# Designing a minibinder for an AAA domain-containing protein

A lone tryptophan sits on a helix of the target, an AAA domain-containing protein, near a strand that pairs with a 71-residue minibinder. All structures here, and all verdicts on whether binding rises, falls or holds, are computed rather than measured.

Target: MIFKRKIYDELLRWKRTDEGRTAVLIQGARRVGKSTVAEEFATNEYDTHILVDFAACSSEIRDLFNDVSDLNRIFMRLQLEYGIELRERKSVIIFDEVQLAPKARQAIKYLVKDGRYDYIEVSSINSIYPLVSDSRTL

Starting binder and first lead: MKIVKKTFELDVDGEKVKVKVLYDKDDEDNGYLAYASKGGIIIDVSFDDDNEVKSIRVGDVEVENPEEVEE

Predicted complex (target, then binder):
Amino acid sequence: MIFKRKIYDELLRWKRTDEGRTAVLIQGARRVGKSTVAEEFATNEYDTHILVDFAACSSEIRDLFNDVSDLNRIFMRLQLEYGIELRERKSVIIFDEVQLAPKARQAIKYLVKDGRYDYIEVSSINSIYPLVSDSRTL
Amino acid sequence: MKIVKKTFELDVDGEKVKVKVLYDKDDEDNGYLAYASKGGIIIDVSFDDDNEVKSIRVGDVEVENPEEVEE
């Protein structure tokens, strides 16, 4: 569809200009198939990719993001779980249904700062902050 | 179908952050794509009844009626 092509073109622009300094969010507010565009983009534009579907992943994968103190462990466990090698600046990790994994979403800021891979978030709902703490702890 | 790309400048805890939003003005079921000028920022975009950007949430800070800027 024409809109999915526009999304693809913007992902290309993001990849080329931002060089992994930002994560991109794709949101399909009414069950639009946004993960298909993200996975097509990853297949075409990167050497490898891992898609983590938080609606279908194990609790072990979901819990992996509870502790971001050792990113090497997170990346090793993802590679083992999916059987896919991640390559620095040549791979993208897609977090599908990311609203179901608030810890993974919180981890993205550390993952992007680390800078080894690109990150795409996909969400099927308009709001993905079901309950952030009332504390603005910084 | 009317594909719109807009850039907004937000003041988040004293720091200026630009957010780009691509969406379909005519069909709100198509969703949107968004990303920021600063990495590691969690973004959520809300639209009004006319399918225009009403607010942008960046982390714990929600900015209503964000100021549109040139790209």

## The contact loop and helix-facing strand

Problem: Could alanine in place of the binder's Ile42 boost binding?

Solution: No, predicted binding stays about level, and the current lead stands. Loop residue Ile42 rests against target Arg105 and Gln106, whereas alanine only grazes Arg105, so the extra bulk seems dispensable.

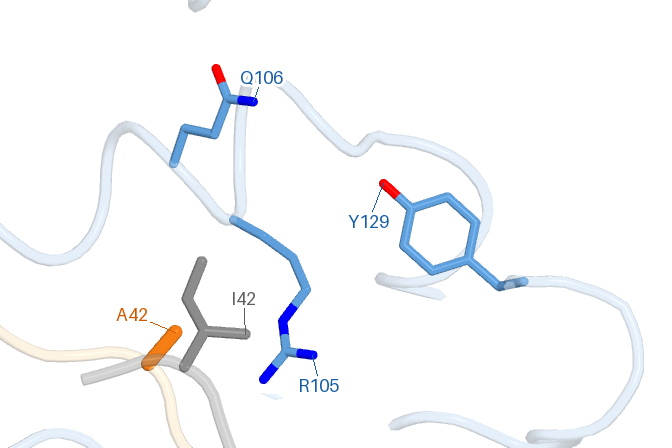
Alanine (orange) in place of Ile42 (gray), with target Arg105, Gln106 and Tyr129 (blue). Throughout, dashed lines are the polar contacts of just the one model drawn; the text follows the consensus of the predictions, so the two can differ.

Problem: If you try tyrosine in place of Leu22, what do you anticipate?

Solution: A predicted decline. Leu22, on the binder's second strand, nestles against target helix residues Lys6, Ile7 and Glu10. The variant cannot be placed reliably; perhaps the ring is too bulky.

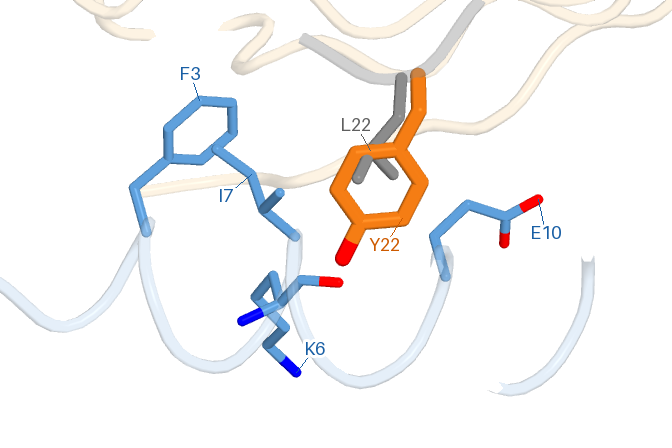
Tyrosine in place of Leu22, with target Phe3, Lys6, Ile7 and Glu10.

Problem: How would you rate lysine in place of Leu22, arginine in place of Glu28 and glutamate in place of Ile42?

Solution: Very harmful, by prediction. No dependable pose emerges. Glu28 has no lasting target contact, but the other mutations put charges where hydrophobic side chains meet the target, which may be costly.

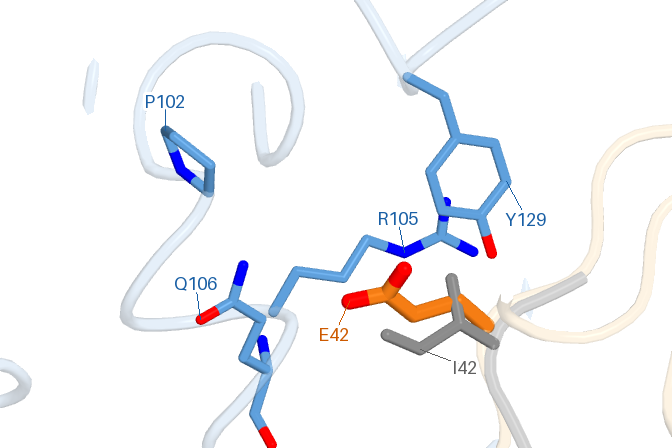
Glutamate in place of Ile42, overlaid on the earlier pose, with target Arg105 and Gln106.

## Around the target's Arg105 and paired strand

Problem: Is threonine in place of Asp44 tolerated without loss of affinity?

Solution: Yes, computed affinity is essentially unchanged, and the current lead stays. This fourth-strand position trades contact with target Tyr129 for a hydrogen bond to target Arg105, while binder Asn30 loses its bond to target Lys34. Gains and losses may cancel.

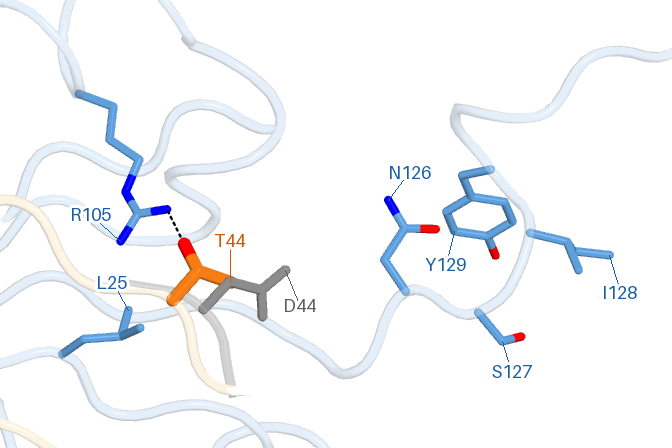
Threonine in place of Asp44, with target Leu25, Arg105 and Tyr129.

Problem: Could glutamate in place of Lys38, alanine in place of Ile42 and isoleucine in place of Val61 boost binding?

Solution: Yes, predicted binding improves, and this variant becomes the current lead. Ala42 sits against target Arg105, position 38 still skims target Arg21 and Thr22, and position 61 remains unengaged. Alanine alone is neutral, so glutamate's charge near Arg21 may help, though no variant isolates it.

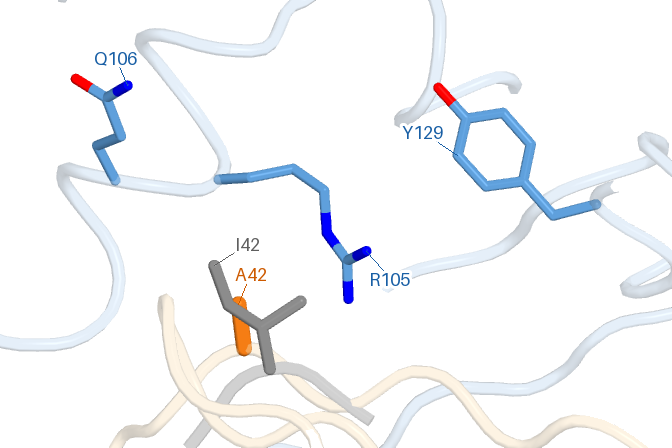
Alanine in place of Ile42, with target Arg105, Gln106 and Tyr129.

Problem: What do you anticipate from valine in place of Ala34, glutamate in place of Gly40 and histidine in place of Ser46?

Solution: A steep predicted decline, with no trustworthy pose. Ala34 and Gly40 bond backbone to backbone with target Leu25 and Lys109 respectively, while Ser46 lacks a regular partner. Larger side chains may disturb those bonds.

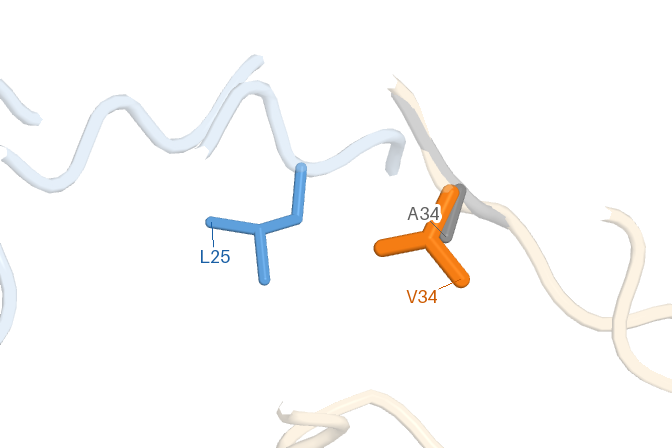
Valine in place of Ala34, with target Leu25.

Problem: How would you rate threonine in place of Asp44 in the current lead?

Solution: Very harmful, the prediction suggests. Asp44 now forms a salt bridge with target Arg105, which uncharged threonine cannot reproduce, and the variant finds no convincing pose. That bridge may explain why a previously neutral mutation becomes costly.

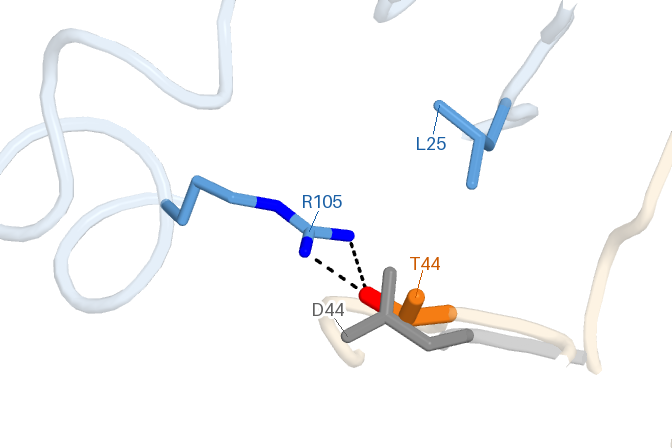
Threonine in place of Asp44, with target Leu25 and Arg105.

## The glycine loop and its neighbors

Problem: Is serine in place of Ile41 tolerated?

Solution: Yes, and modelled affinity even improves, making this the current lead. Ile41 has no persistent target contact, whereas serine brushes target Lys109; binder Asn30 loses its bond to target Lys34. These contacts hardly explain the gain, though a small polar residue may suit the loop.

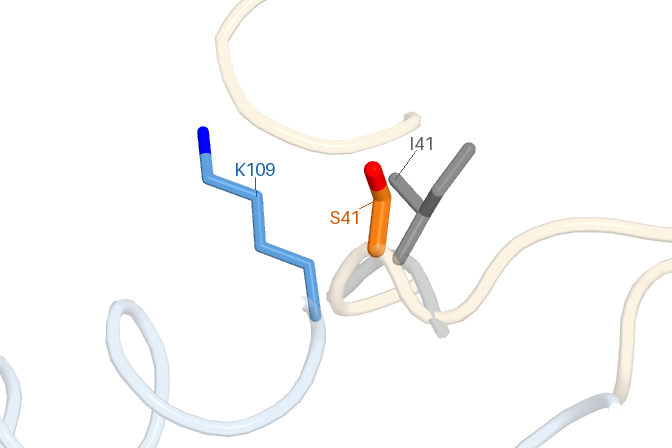
Serine in place of Ile41, with target Lys109.

Problem: Could tryptophan in place of Tyr35, alanine in place of Gly39 and serine in place of Gly40 boost binding?

Solution: No, predicted binding falls sharply. Tryptophan still meets target Trp14 and Val24 but lacks tyrosine's packing and hydrogen bond with target Glu10. Position 40 loses its backbone bond to target Lys109, and binder Leu33 leaves target Leu11, while position 39 stays peripheral. Any of these losses could contribute.

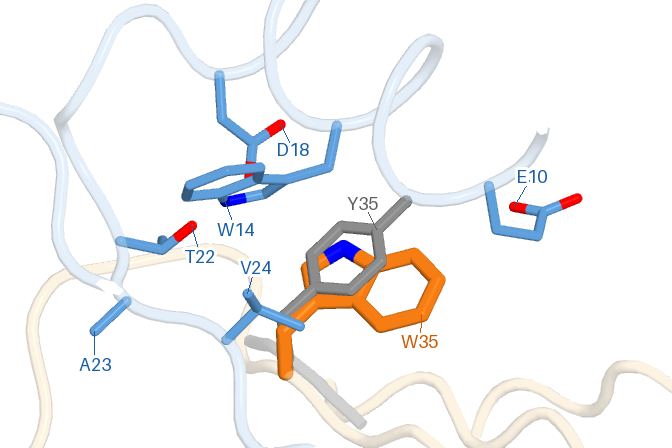
Tryptophan in place of Tyr35, with target Glu10, Trp14 and Val24.

Problem: If you try arginine in place of Gly40, what do you anticipate?

Solution: A computed decline. The backbone bond to target Lys109 gives way to one with target Thr22, although binder Asn30 regains target Lys34. Glycine may permit a loop shape that other residues resist.

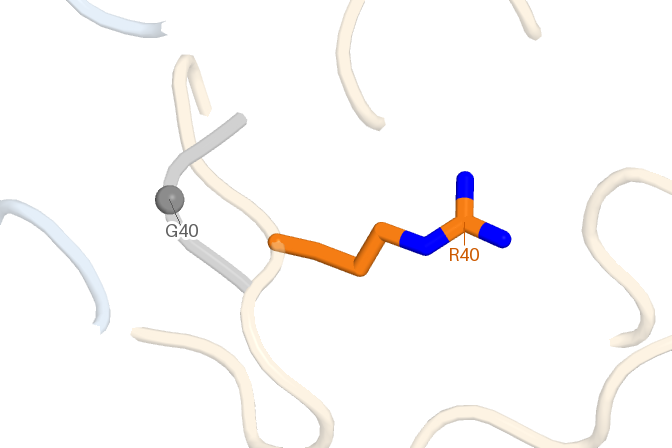
Arginine in place of Gly40, with the old binder overlaid on the new pose.

## Across the binder's sheet

Problem: How would you rate arginine in place of Tyr23, tyrosine in place of Ser37 and serine in place of Arg57?

Solution: Harmful, by prediction. Positions 23 and 37 remain marginal contacts, while position 57 stops leaning on target Tyr129. New contacts from binder Asp24, Asp29 and Tyr32 to target Phe3, Ala29 and Gln27, respectively, apparently fail to compensate. No single mutation can be blamed.

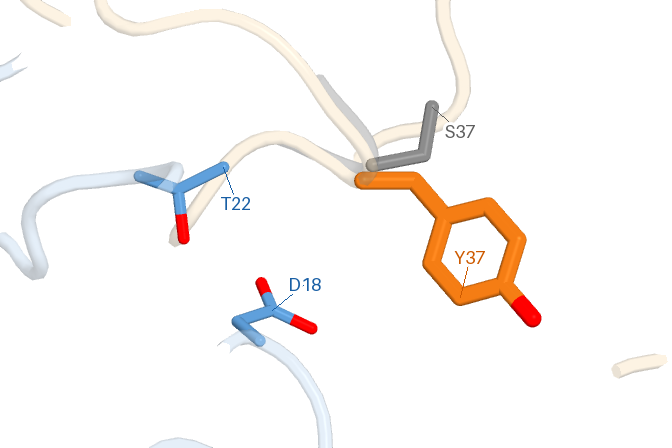
Tyrosine in place of Ser37, with target Asp18 and Thr22.

Problem: Is leucine in place of Tyr32 tolerated?

Solution: No, expected affinity drops. Leucine retains the third strand's backbone bond and packing with target Gln27 but misses target Leu25, and binder Met1 slips off target Phe3. The broader aromatic ring probably covers this strand better.

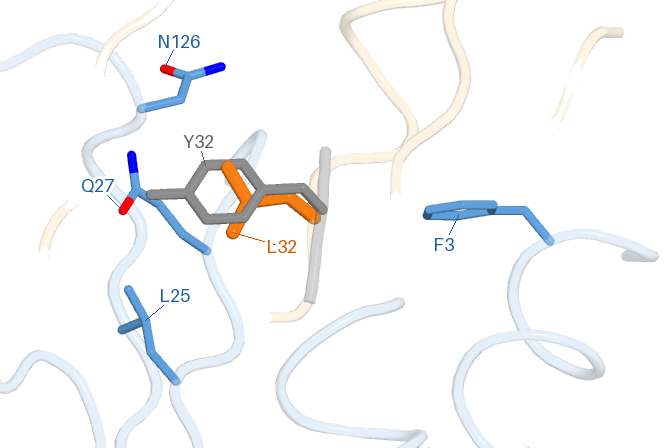
Leucine in place of Tyr32, with target Phe3, Leu25 and Gln27.

Problem: Could phenylalanine in place of Lys20 boost binding?

Solution: Yes, predicted binding rises, and the variant becomes the current lead. Lysine grazes target Glu10, whereas phenylalanine has no consistent target partner; binder Asn30 recovers its bond to target Lys34. The benefit may be indirect, perhaps from a steadier second strand.

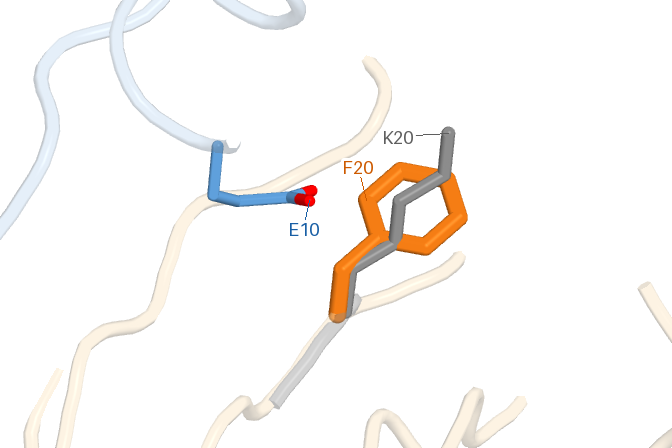
Phenylalanine in place of Lys20, with target Glu10.

## The rim of the interface

Problem: What do you anticipate from histidine in place of Gly31, tryptophan in place of Ser41 and glutamine in place of Phe47?

Solution: A large predicted decline. Where glycine makes only glancing contact, histidine engages target Phe3, Gly28 and Ala29. However, binder Asp29 loses its salt bridge to target Arg31, and binder Asn30 releases target Phe3 and Lys34. Neither Trp41 nor Gln47 holds the target, and removing Phe47 might weaken the fold.

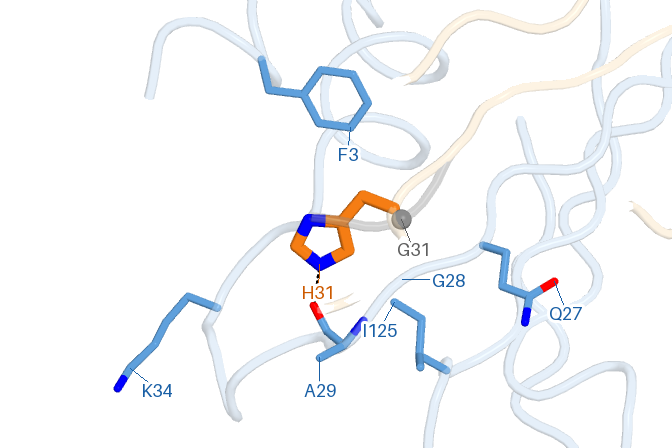
Histidine in place of Gly31, with target Phe3, Gly28, Ala29 and Lys34.

Problem: How would you rate aspartate in place of Ser46?

Solution: About neutral, by prediction, so the current lead stands. Neither side chain maintains contact with the target, which may be why the added charge matters little.

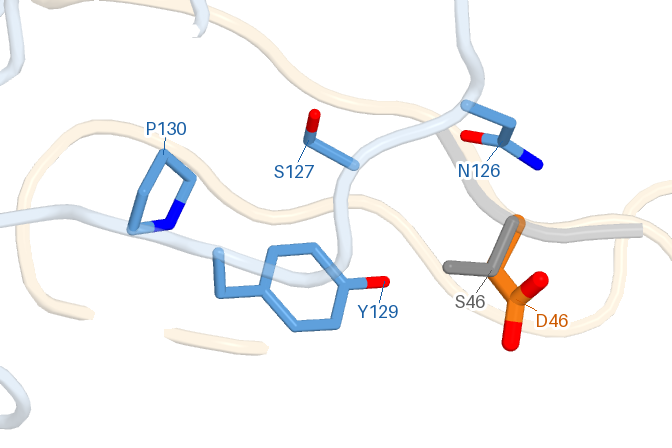
Aspartate in place of Ser46, with target Asn126, Ser127, Tyr129 and Pro130.

Problem: Is glutamate in place of Gly40 tolerated by itself?

Solution: No, computed affinity falls. Glutamate lies against target Lys109 and Val112, and binder Ala36 gains a bond to target Thr22, but the backbone bond to Lys109 disappears, as it does with arginine and serine. That bond seems to outweigh the new contacts.

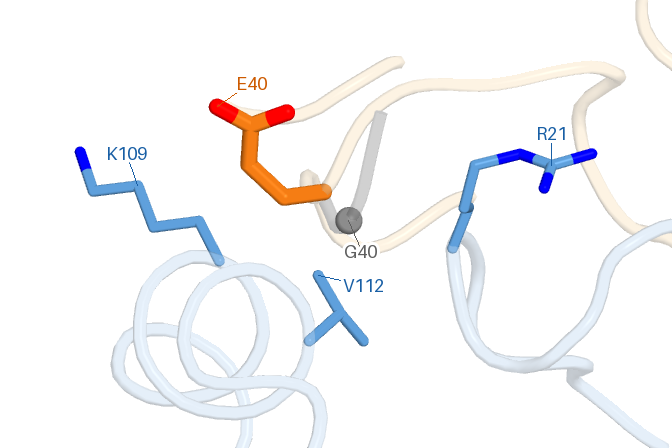
Glutamate in place of Gly40, with target Arg21, Lys109 and Val112.

## The whole interface

The best design carries Phe20, Glu38, Ser41, Ala42 and Ile61. It is predicted to bind far better than the start, with a confidently modelled interface.

Final binder: MKIVKKTFELDVDGEKVKVFVLYDKDDEDNGYLAYASEGGSAIDVSFDDDNEVKSIRVGDIEVENPEEVEE

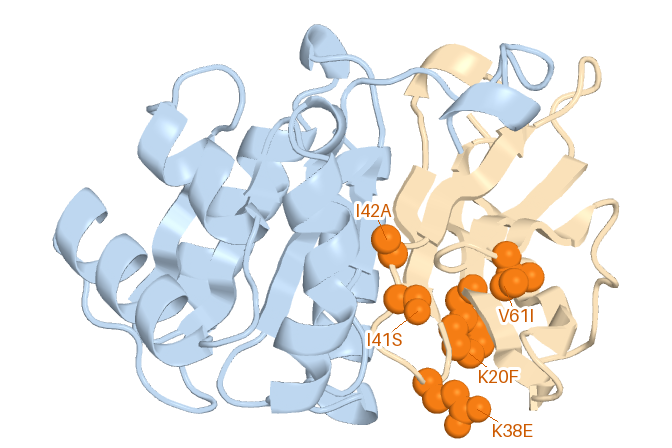
The final complex, with the target pale blue, the binder pale orange and mutated side chains as orange spheres.

The predictions favor strand pairing from binder Tyr32 and Ala34 to target Gln27 and Leu25, with tyrosine preferred over leucine at 32. Along the target helix bearing Glu10 and Trp14, they favor keeping hydrophobic Leu22 and Leu33 and hydrogen-bonding Tyr35, although Leu33 is never varied and Tyr35 never alone. Binder Met1 and Ile3 cover target Phe3, and binder Lys5 and Asp29 add salt bridges, all likewise unvaried.

Near target Arg105 and Lys109, the favored binder has a negative charge at 44, glycine at 40 and a small polar residue at 41, with alanine sufficient at 42. Outside direct contact, phenylalanine is preferred to lysine at 20. The predictions discourage tyrosine at 22, replacing Gly40, and adding contacts at the expense of existing backbone bonds or salt bridges.